# Nanobody mutations against an Oleiphilus STAS/SEC14 protein

The surface this nanobody covers is mostly helical, with some loop and a short stretch of strand. It belongs to a STAS/SEC14 domain-containing protein from an unclassified Oleiphilus. All structures and binding effects here are computed, not measured.

Target sequence: MSTFISSPSSSAEGGSRVETTNFVIDAKHDILTIDMLGTWNEGNTLDYVASYKRLVHRYFTREWACVINLKGMDMLLSESFQIETLKALNAWSYIKGMKAIAVVFSSNNRSHLLYQFEEIFKVKHPYATSVCLSEFEASQWLDSQGFKMKTLNSSPKLTSIAV

Starting nanobody: QVQLQESGGGLVQPGGSLRLSCAASGLTSSDNDLGWFRQAPGKEREFVAMINWSDGSTDYADSVKGRFTISRDNGKNTVYLQMDSLKPEDTAVYYCAALTFTRLSPGTYDYYWSWGQGTQVTVSS

Folding the sequences together gives this model.
């Protein structure tokens, strides 16, 4: 499937958000919020990196953090290339002021995704990471790292994790 | 610590069936996934199937969908892998696996894998 890409060239007026078939990236205040969606190949991985870097360059001048929602993700097709590419992006992000990454999984995809992504989570790195089981837990953990998510104003949909 | 013991491996002809069992002990909370990985000679260990212990949701590798079924018996802390329509490509050592989340503080988790010793499955005419 050819990637459907939101054009980045005309997003100057409200271009804090990039939305495609395989990802949504939104820069708000000092937090970069990301949804990764579906099955990823090399092409949409490179498109993601380009969109990600453009938003960071435009909107972050101080320290910042990421929330990465993997609940809609299926898998990586070219695991070795994609893992090395994402590791490089995280290293680049740290140089650009990133201090923390919170990652959110679904109960029915977390085992194979944690296995695929293990090198990213277990390798030594200078930024903090947390594996979270809900968006609410991710926001609480980021608060403990010094990064407040603006939209915690009592919305129950942020706490959709069933017990 | 979670401890895992597999059984049920063996030699079977193509098209045949086997059922693997894995008895788990030391499950500390409701926040575990249990299931199976496999490793063929000369290949990396690969995901086969996992079941979430809390909500019963399942996840399968594409190569086994429709042929393998993972299930559990909560009363016995046992996970099963029913393997049907076996092919020579399914020949591997099958490892029971548990993914355990450990709460470090409110909203903060670490995780670790626990592995069984493996059981050999050989599909050969």
């Amino acid at each position: 499937m050819s990637t459907f890409i939101s054009s980045p060239s005309s997003s100057a007026e409200g271009g804090s958000r990039v939305e495609t078939t395989n990802f949504v990236i939104d820069a708000k205040h000092d937090i970069l919020t990301i949804d990764m969606l579906g099955t990823w190949n090399e092409g949409n991985t490179l498109d993601y990196v380009a969109s990600y870097k453009r938003l960071v360059h435009r909107y972050f001048t101080r320290e910042w953090a990421c929330v990465i929602n993997l609940k809609g993700m299926d898998m990586l097709l070219s695991e070795s290339f994609q893992i090395e590419t994402l590791k490089a992006l995280n290293a680049w992000s740290y140089i650009k002021g990133m201090k923390a990454i919170a990652v959110v999984f679904s109960s029915n995809n977390r085992s194979h995704l944690l296995y695929q992504f293990e090198e990213i989570f277990k390798v030594k790195h200078p930024y903090a990471t947390s594996v979270c089981l809900s968006e609410f837990e991710a926001s609480q953990w980021l608060d403990s790292q010094g990064f407040k998510m603006k939209t915690l104003n009592s919305s129950p949909k942020l706490t959709s994790i069933a017990v | 610590q979670v401890q895992l013991q597999e059984s049920g491996g063996g030699l079977v002809q193509p098209g045949g069936s086997l059922r693997l069992s894995c008895a788990a002990s030391g499950l500390t909370s409701s926040d575990n996934d249990l299931g199976w990985f496999r490793q063929a000679p000369g290949k990396e260990r690969e995901f086969v199937a996992m079941i979430n212990w809390s909500d019963g949701s399942t996840d399968y590798a594409d190569s086994v969908k429709g042929r393998f079924t993972i299930s559990r018996d909560n009363g016995k802390n046992t996970v099963y892998l029913q393997m049907d329509s076996l092919k020579p490509e399914d020949t591997a050592v099958y490892y029971c696996a548990a993914l355990t989340f450990t709460r470090l503080s409110p909203g903060t988790y670490d995780y670790y894998w626990s592995w069984g010793q493996g059981t050999q499955v050989t599909v050969s005419s």

Numbering is sequential along each chain, not by an antibody scheme. Every mutation is in the nanobody, and each mutant is built on the current lead, the best design so far.

## Mutant 1

Leucine goes in place of Phe101 and phenylalanine in place of Trp113, both in CDR3. Phe101 touches target Arg110, Leu114 and Leu133, while Trp113 contacts target Ser111 and Tyr115 and hydrogen-bonds to Glu118.

The interface is predicted to become stronger, and both mutations are kept. Leu101 meets target Phe105 and Arg110, and Phe113 trades the hydrogen bond for contact with target Leu114. Smaller hydrophobic side chains may fit better here, though neither mutation is tested alone.

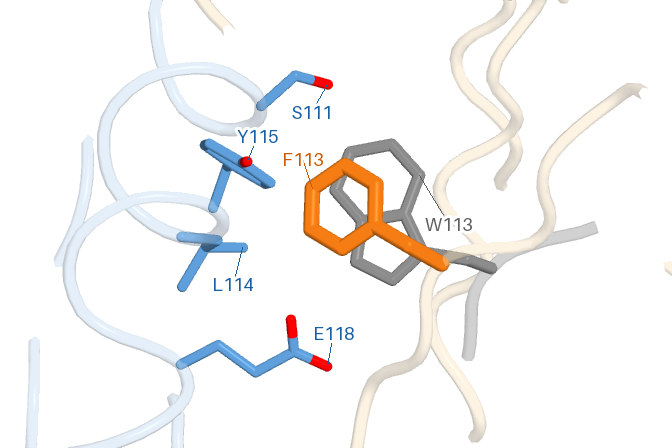
Phenylalanine (orange) in place of Trp113 (gray), with target Ser111, Leu114, Tyr115 and Glu118 (blue). Dashes in these pictures mark polar contacts in a single prediction; the text follows the consensus of the predictions, so the two can differ.

## Mutant 2

This mutant has tryptophan in place of Tyr111 and tyrosine in place of Phe113. In CDR3, Tyr111 lies against target Leu114, Glu118, Lys122 and Val131, and Phe113 against target Ser111, Leu114 and Tyr115.

According to the model, binding decreases, so the current lead stays. Trp111 reaches target Phe121 but loses a hydrogen bond to Leu114's backbone. Tyr113 bonds to the target backbone but leaves Leu114, and its new polar contacts may not repay the lost packing.

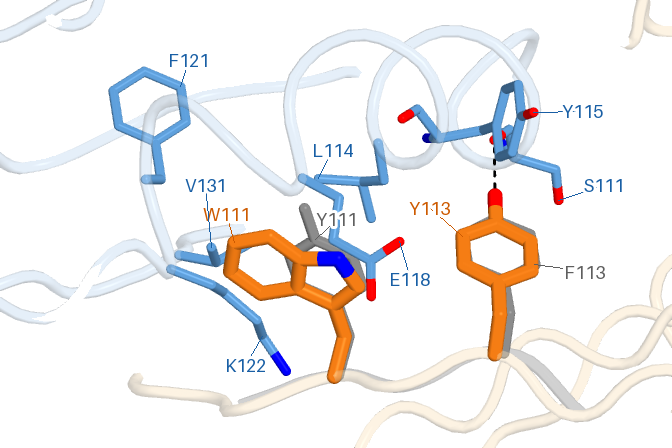
Tryptophan in place of Tyr111 and tyrosine in place of Phe113, near target Leu114, Tyr115 and Phe121.

## Mutant 3

Glutamine goes in place of Asp31, a CDR1 residue salt-bridged to target Arg110, and methionine in place of Phe113, which rests on target Ser111, Leu114 and Tyr115.

Predicted binding is far worse, and the pair is dropped. Gln31 only grazes target Arg110, and Met113 finds no stable contact. Losing the charge, the ring or both could be responsible.

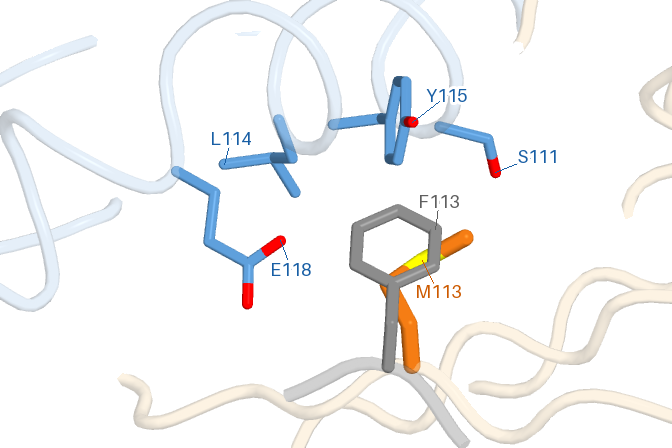
Methionine in place of Phe113, near target Ser111, Leu114 and Tyr115.

## Mutant 4

Phenylalanine stands in place of Asn32 in CDR1, and serine in place of Thr108 in CDR3. Asn32 brushes target Arg110, while Thr108 contacts target Ser130 and Trp141.

Against the current lead, modelled binding is judged better, and this mutant takes over. Ser108 hydrogen-bonds to target Ser130, and nanobody Asn52 and Asp55 gain hydrogen bonds to target Ser107. These bonds may explain the gain, while Phe32 makes too little contact to reveal its role.

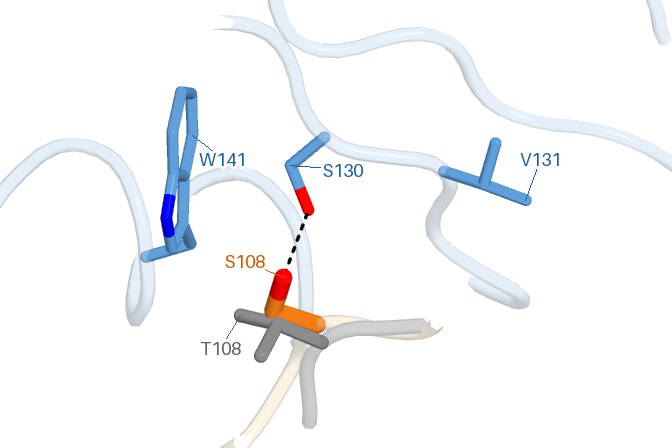
Serine in place of Thr108, near target Ser130, Val131 and Trp141.

## Mutant 5

CDR3 receives tyrosine in place of Leu99 and methionine in place of Tyr111. Leu99 sits against target Arg110, Ser111 and Leu114, and Tyr111 against target Leu114, Phe121, Lys122 and Val131.

Expected affinity is greatly reduced, and neither mutation is kept. The nanobody shifts, its Asp31 and Asp33 lose their salt bridges to target Arg110, and Met111 lacks the backbone hydrogen bond to target Lys122. Extra bulk at 99 or the missing ring at 111 may unseat the loop.

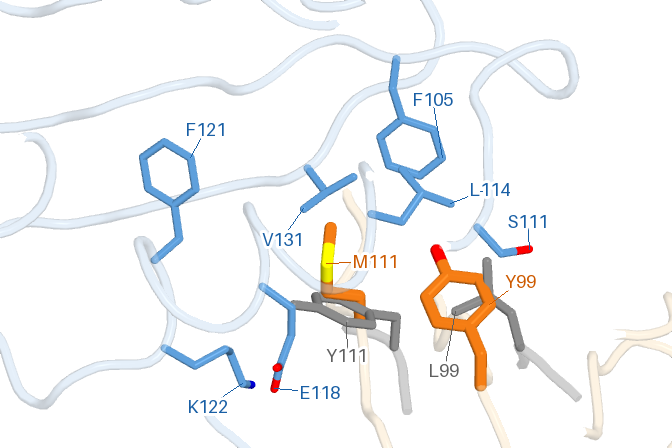
Tyrosine in place of Leu99 and methionine in place of Tyr111, near target Leu114, Glu118 and Val131.

## Mutant 6

Glutamine goes in place of Asp31, which pairs with target Arg110, and asparagine in place of Asp55, a CDR2 residue hydrogen-bonded to target Ser107.

The predicted interface is about as strong as before, so the current lead stays. Asn55 keeps the hydrogen bond, while Gln31 loses the salt bridge. That bridge appears dispensable, which points to Met113 as the likelier problem in mutant 3.

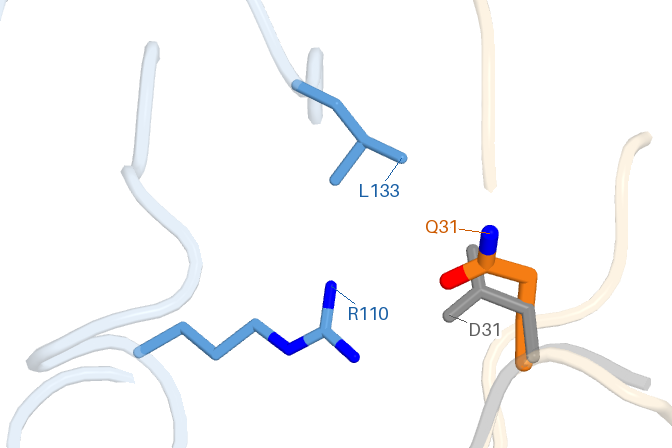
Glutamine in place of Asp31, near target Arg110 and Leu133.

## Mutant 7

This mutant carries tyrosine in place of Asp31 and glutamate in place of Leu99. Both old residues contact target Arg110, and Leu99 also covers target Ser111 and Leu114.

The model has binding decrease sharply, and the pair is discarded. No reliable binding arrangement emerges, so contacts cannot explain the result. One possibility is the cost of burying a charge beside target Leu114.

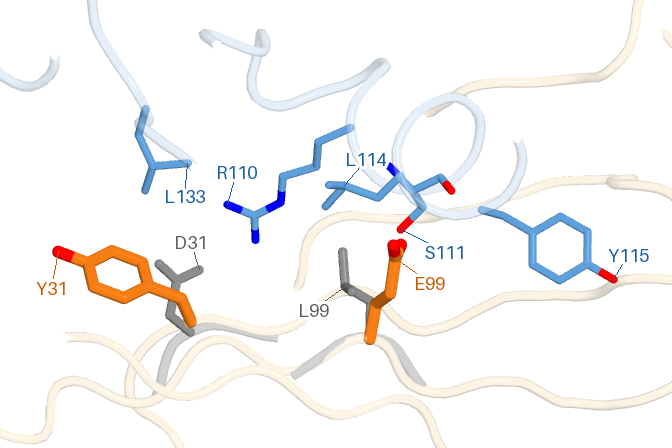
Tyrosine in place of Asp31 and glutamate in place of Leu99, overlaid on the earlier pose near target Arg110 and Leu114.

## Mutant 8

CDR3 takes proline in place of Gly107 and phenylalanine in place of Tyr111. Gly107's backbone hydrogen-bonds to target Gln140. Tyr111 bonds to the backbone of target Leu114 and lies among target Phe121, Lys122 and Val131.

Computed binding is better, and this becomes the current lead. Phe111 loses the hydroxyl's bond but keeps the packing and adds target Glu118. Pro107 rests on target Glu137 and Gln140, and nanobody Arg103 gains a salt bridge to that glutamate. Proline may stiffen the loop favorably, though the two effects cannot be separated.

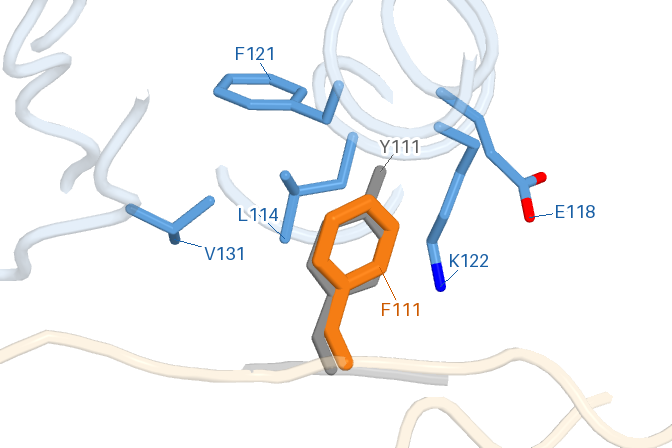
Phenylalanine in place of Tyr111, near target Leu114, Glu118, Phe121, Lys122 and Val131.

## Mutant 9

Asparagine goes in place of Pro107, which touches target Glu137 and Gln140, and arginine in place of Phe111, which spans target Leu114, Glu118, Phe121, Lys122 and Val131.

Compared with the current lead, predicted binding is judged far worse, and both are dropped. Asn107 retains proline's contacts, but Arg111 manages only contact with target Val131 and a hydrogen bond to Phe121's backbone. A positive charge probably suits this largely hydrophobic patch poorly.

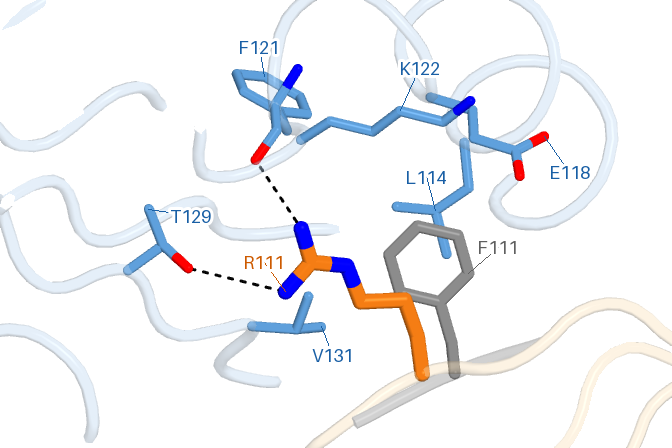
Arginine in place of Phe111, near target Phe121, Lys122 and Val131.

## Mutant 10

Tryptophan stands in place of Asp33 in CDR1, and asparagine in place of Ser57 in CDR2. Asp33 salt-bridges target Arg110 and hydrogen-bonds to Ser111, while Ser57 skims target Ser107 and Asn108.

Modelled affinity is much reduced, and the current lead stays. Trp33 merely leans on target Ser111, Asn57 has no lasting contact, and nanobody Asp31 loses its bridge too. The loss of Asp33's polar bonds is the likelier cause.

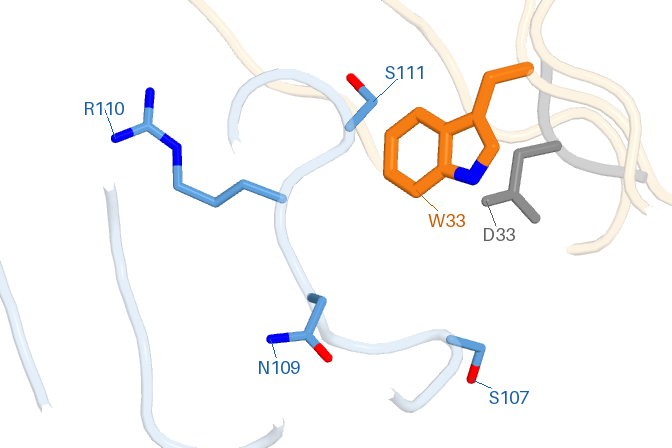
Tryptophan in place of Asp33, near target Arg110 and Ser111.

## Mutant 11

Threonine goes in place of Ser57, which lightly touches target Ser107 and Asn108, and lysine in place of Tyr112, a CDR3 residue without a stable target contact.

The interface is expected to be neither appreciably stronger nor weaker, and neither mutation is adopted. Thr57 settles against both loop residues, while Lys112 stays unengaged. Both positions seem peripheral.

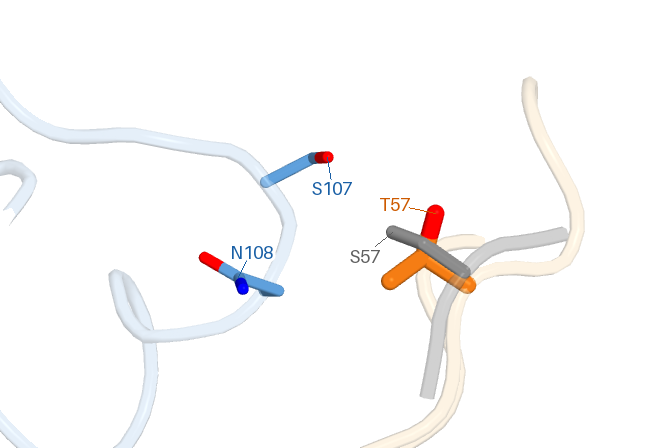
Threonine in place of Ser57, near target Ser107 and Asn108.

## Mutant 12

This mutant has proline in place of Asp33, the partner of target Arg110 and Ser111, and isoleucine in place of CDR3's Pro106, which contacts target Trp141 and Ser144.

According to the model, binding falls steeply, so both are dropped. Neither new residue holds a contact, and the nanobody shifts. Proline cannot supply aspartate's bonds, and adding or removing a proline may reshape either loop.

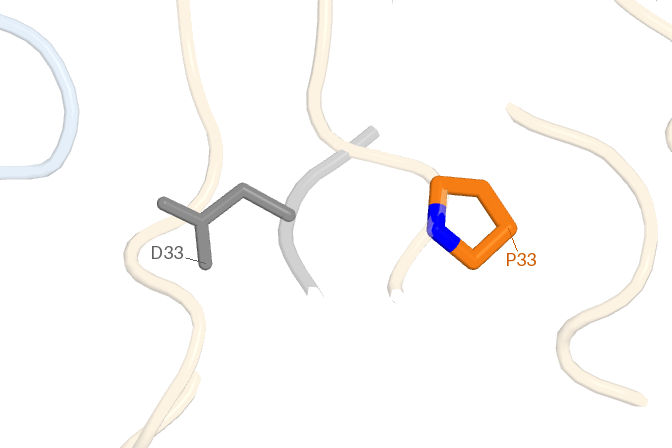
Proline in place of Asp33, with the earlier nanobody overlaid on the new pose.

## Mutant 13

Glycine goes in place of Asp33 and phenylalanine in place of Leu99. Both old residues engage target Arg110 and Ser111, and Leu99 also reaches target Leu114.

Predicted binding is far worse, and the current lead stays. The model cannot place the nanobody reliably, leaving no contacts to interpret. Glycine removes the charge and phenylalanine may crowd the target helix, so either could contribute.

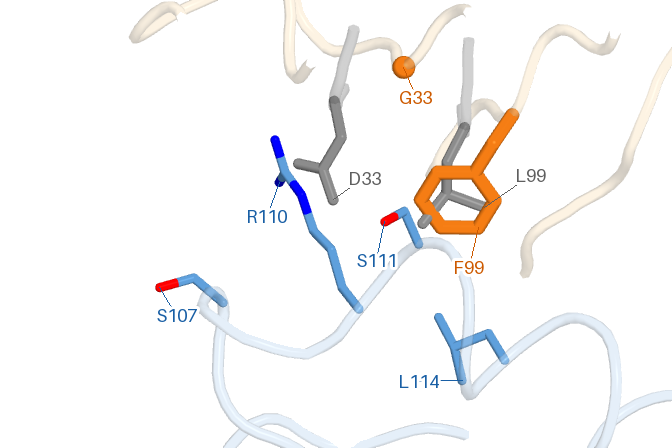
Glycine in place of Asp33 and phenylalanine in place of Leu99, near target Arg110, Ser111 and Leu114.

## Mutant 14

Arginine stands in place of Pro107, which lies on target Glu137 and Gln140, and leucine in place of Phe113, which lies on target Leu114 and Tyr115.

Beside the current lead, computed binding is judged far worse, and the pair is discarded. Without a dependable modelled complex, a looser loop and the missing aromatic ring are only possible explanations.

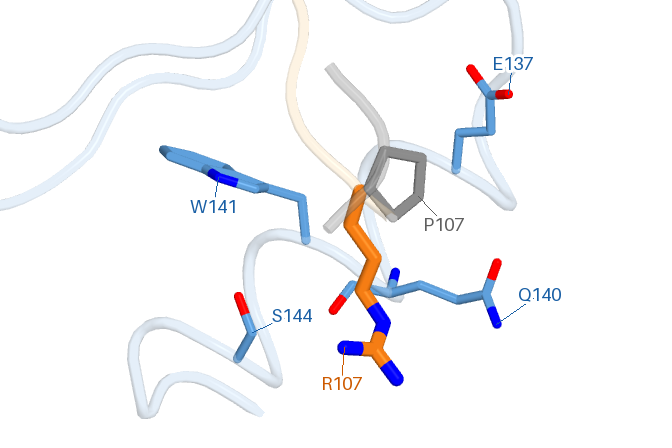
Arginine in place of Pro107, near target Glu137, Gln140 and Trp141.

## Mutant 15

Phenylalanine goes in place of Met50, a CDR2 residue touching target Ser111, and isoleucine in place of Leu101, which contacts target Arg110.

Predicted affinity is reduced, and neither mutation is kept. Phe50 still meets target Ser111, but Ile101 only grazes target Arg110 and Leu114, and nanobody Asp59 and Pro106 lose contacts. Added bulk or altered branching may disturb the fit.

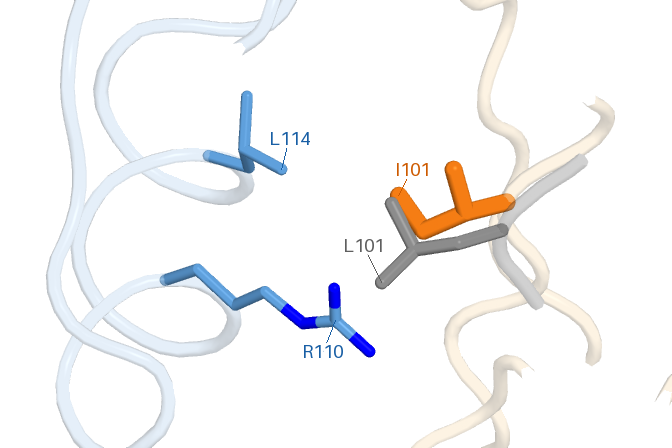
Isoleucine in place of Leu101, near target Arg110 and Leu114.

## What the target wants

The best design combines mutants 1, 4 and 8, carrying Phe32, Leu101, Pro107, Ser108, Phe111 and Phe113. It is predicted to bind far better than the start, with a confidently modelled interface.

Final nanobody: QVQLQESGGGLVQPGGSLRLSCAASGLTSSDFDLGWFRQAPGKEREFVAMINWSDGSTDYADSVKGRFTISRDNGKNTVYLQMDSLKPEDTAVYYCAALTLTRLSPPSYDFYFSWGQGTQVTVSS

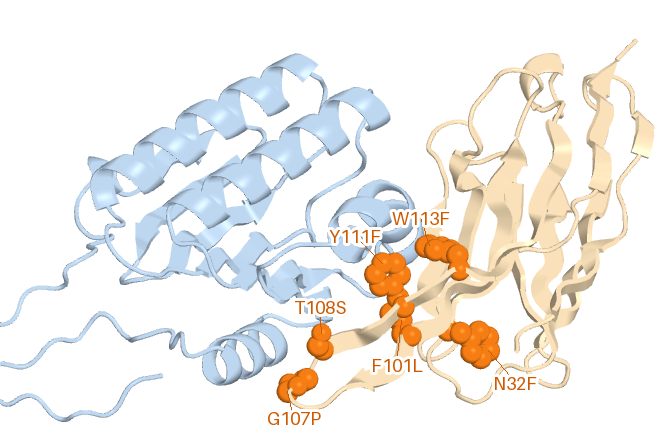
The final complex, with the target pale blue, the nanobody pale orange and the mutated side chains as orange spheres.

The predictions favor hydrophobic CDR3 side chains along the target helix from Arg110 to Lys122: leucines at nanobody positions 99 and 101, and phenylalanines at 111 and 113. They also favor aspartate at 33, facing target Arg110 and Ser111, whereas nanobody Asp31 seems replaceable. Prolines at 106 and 107 suit the target helix bearing Glu137 and Trp141, and serine at 108 bonds to the target strand.

Because the mutations come in pairs, these single-position preferences remain inferences. The predictions argue against removing the nanobody's Asp33, putting a charged or aromatic residue at 99, or giving up the aromatic rings at 111 and 113.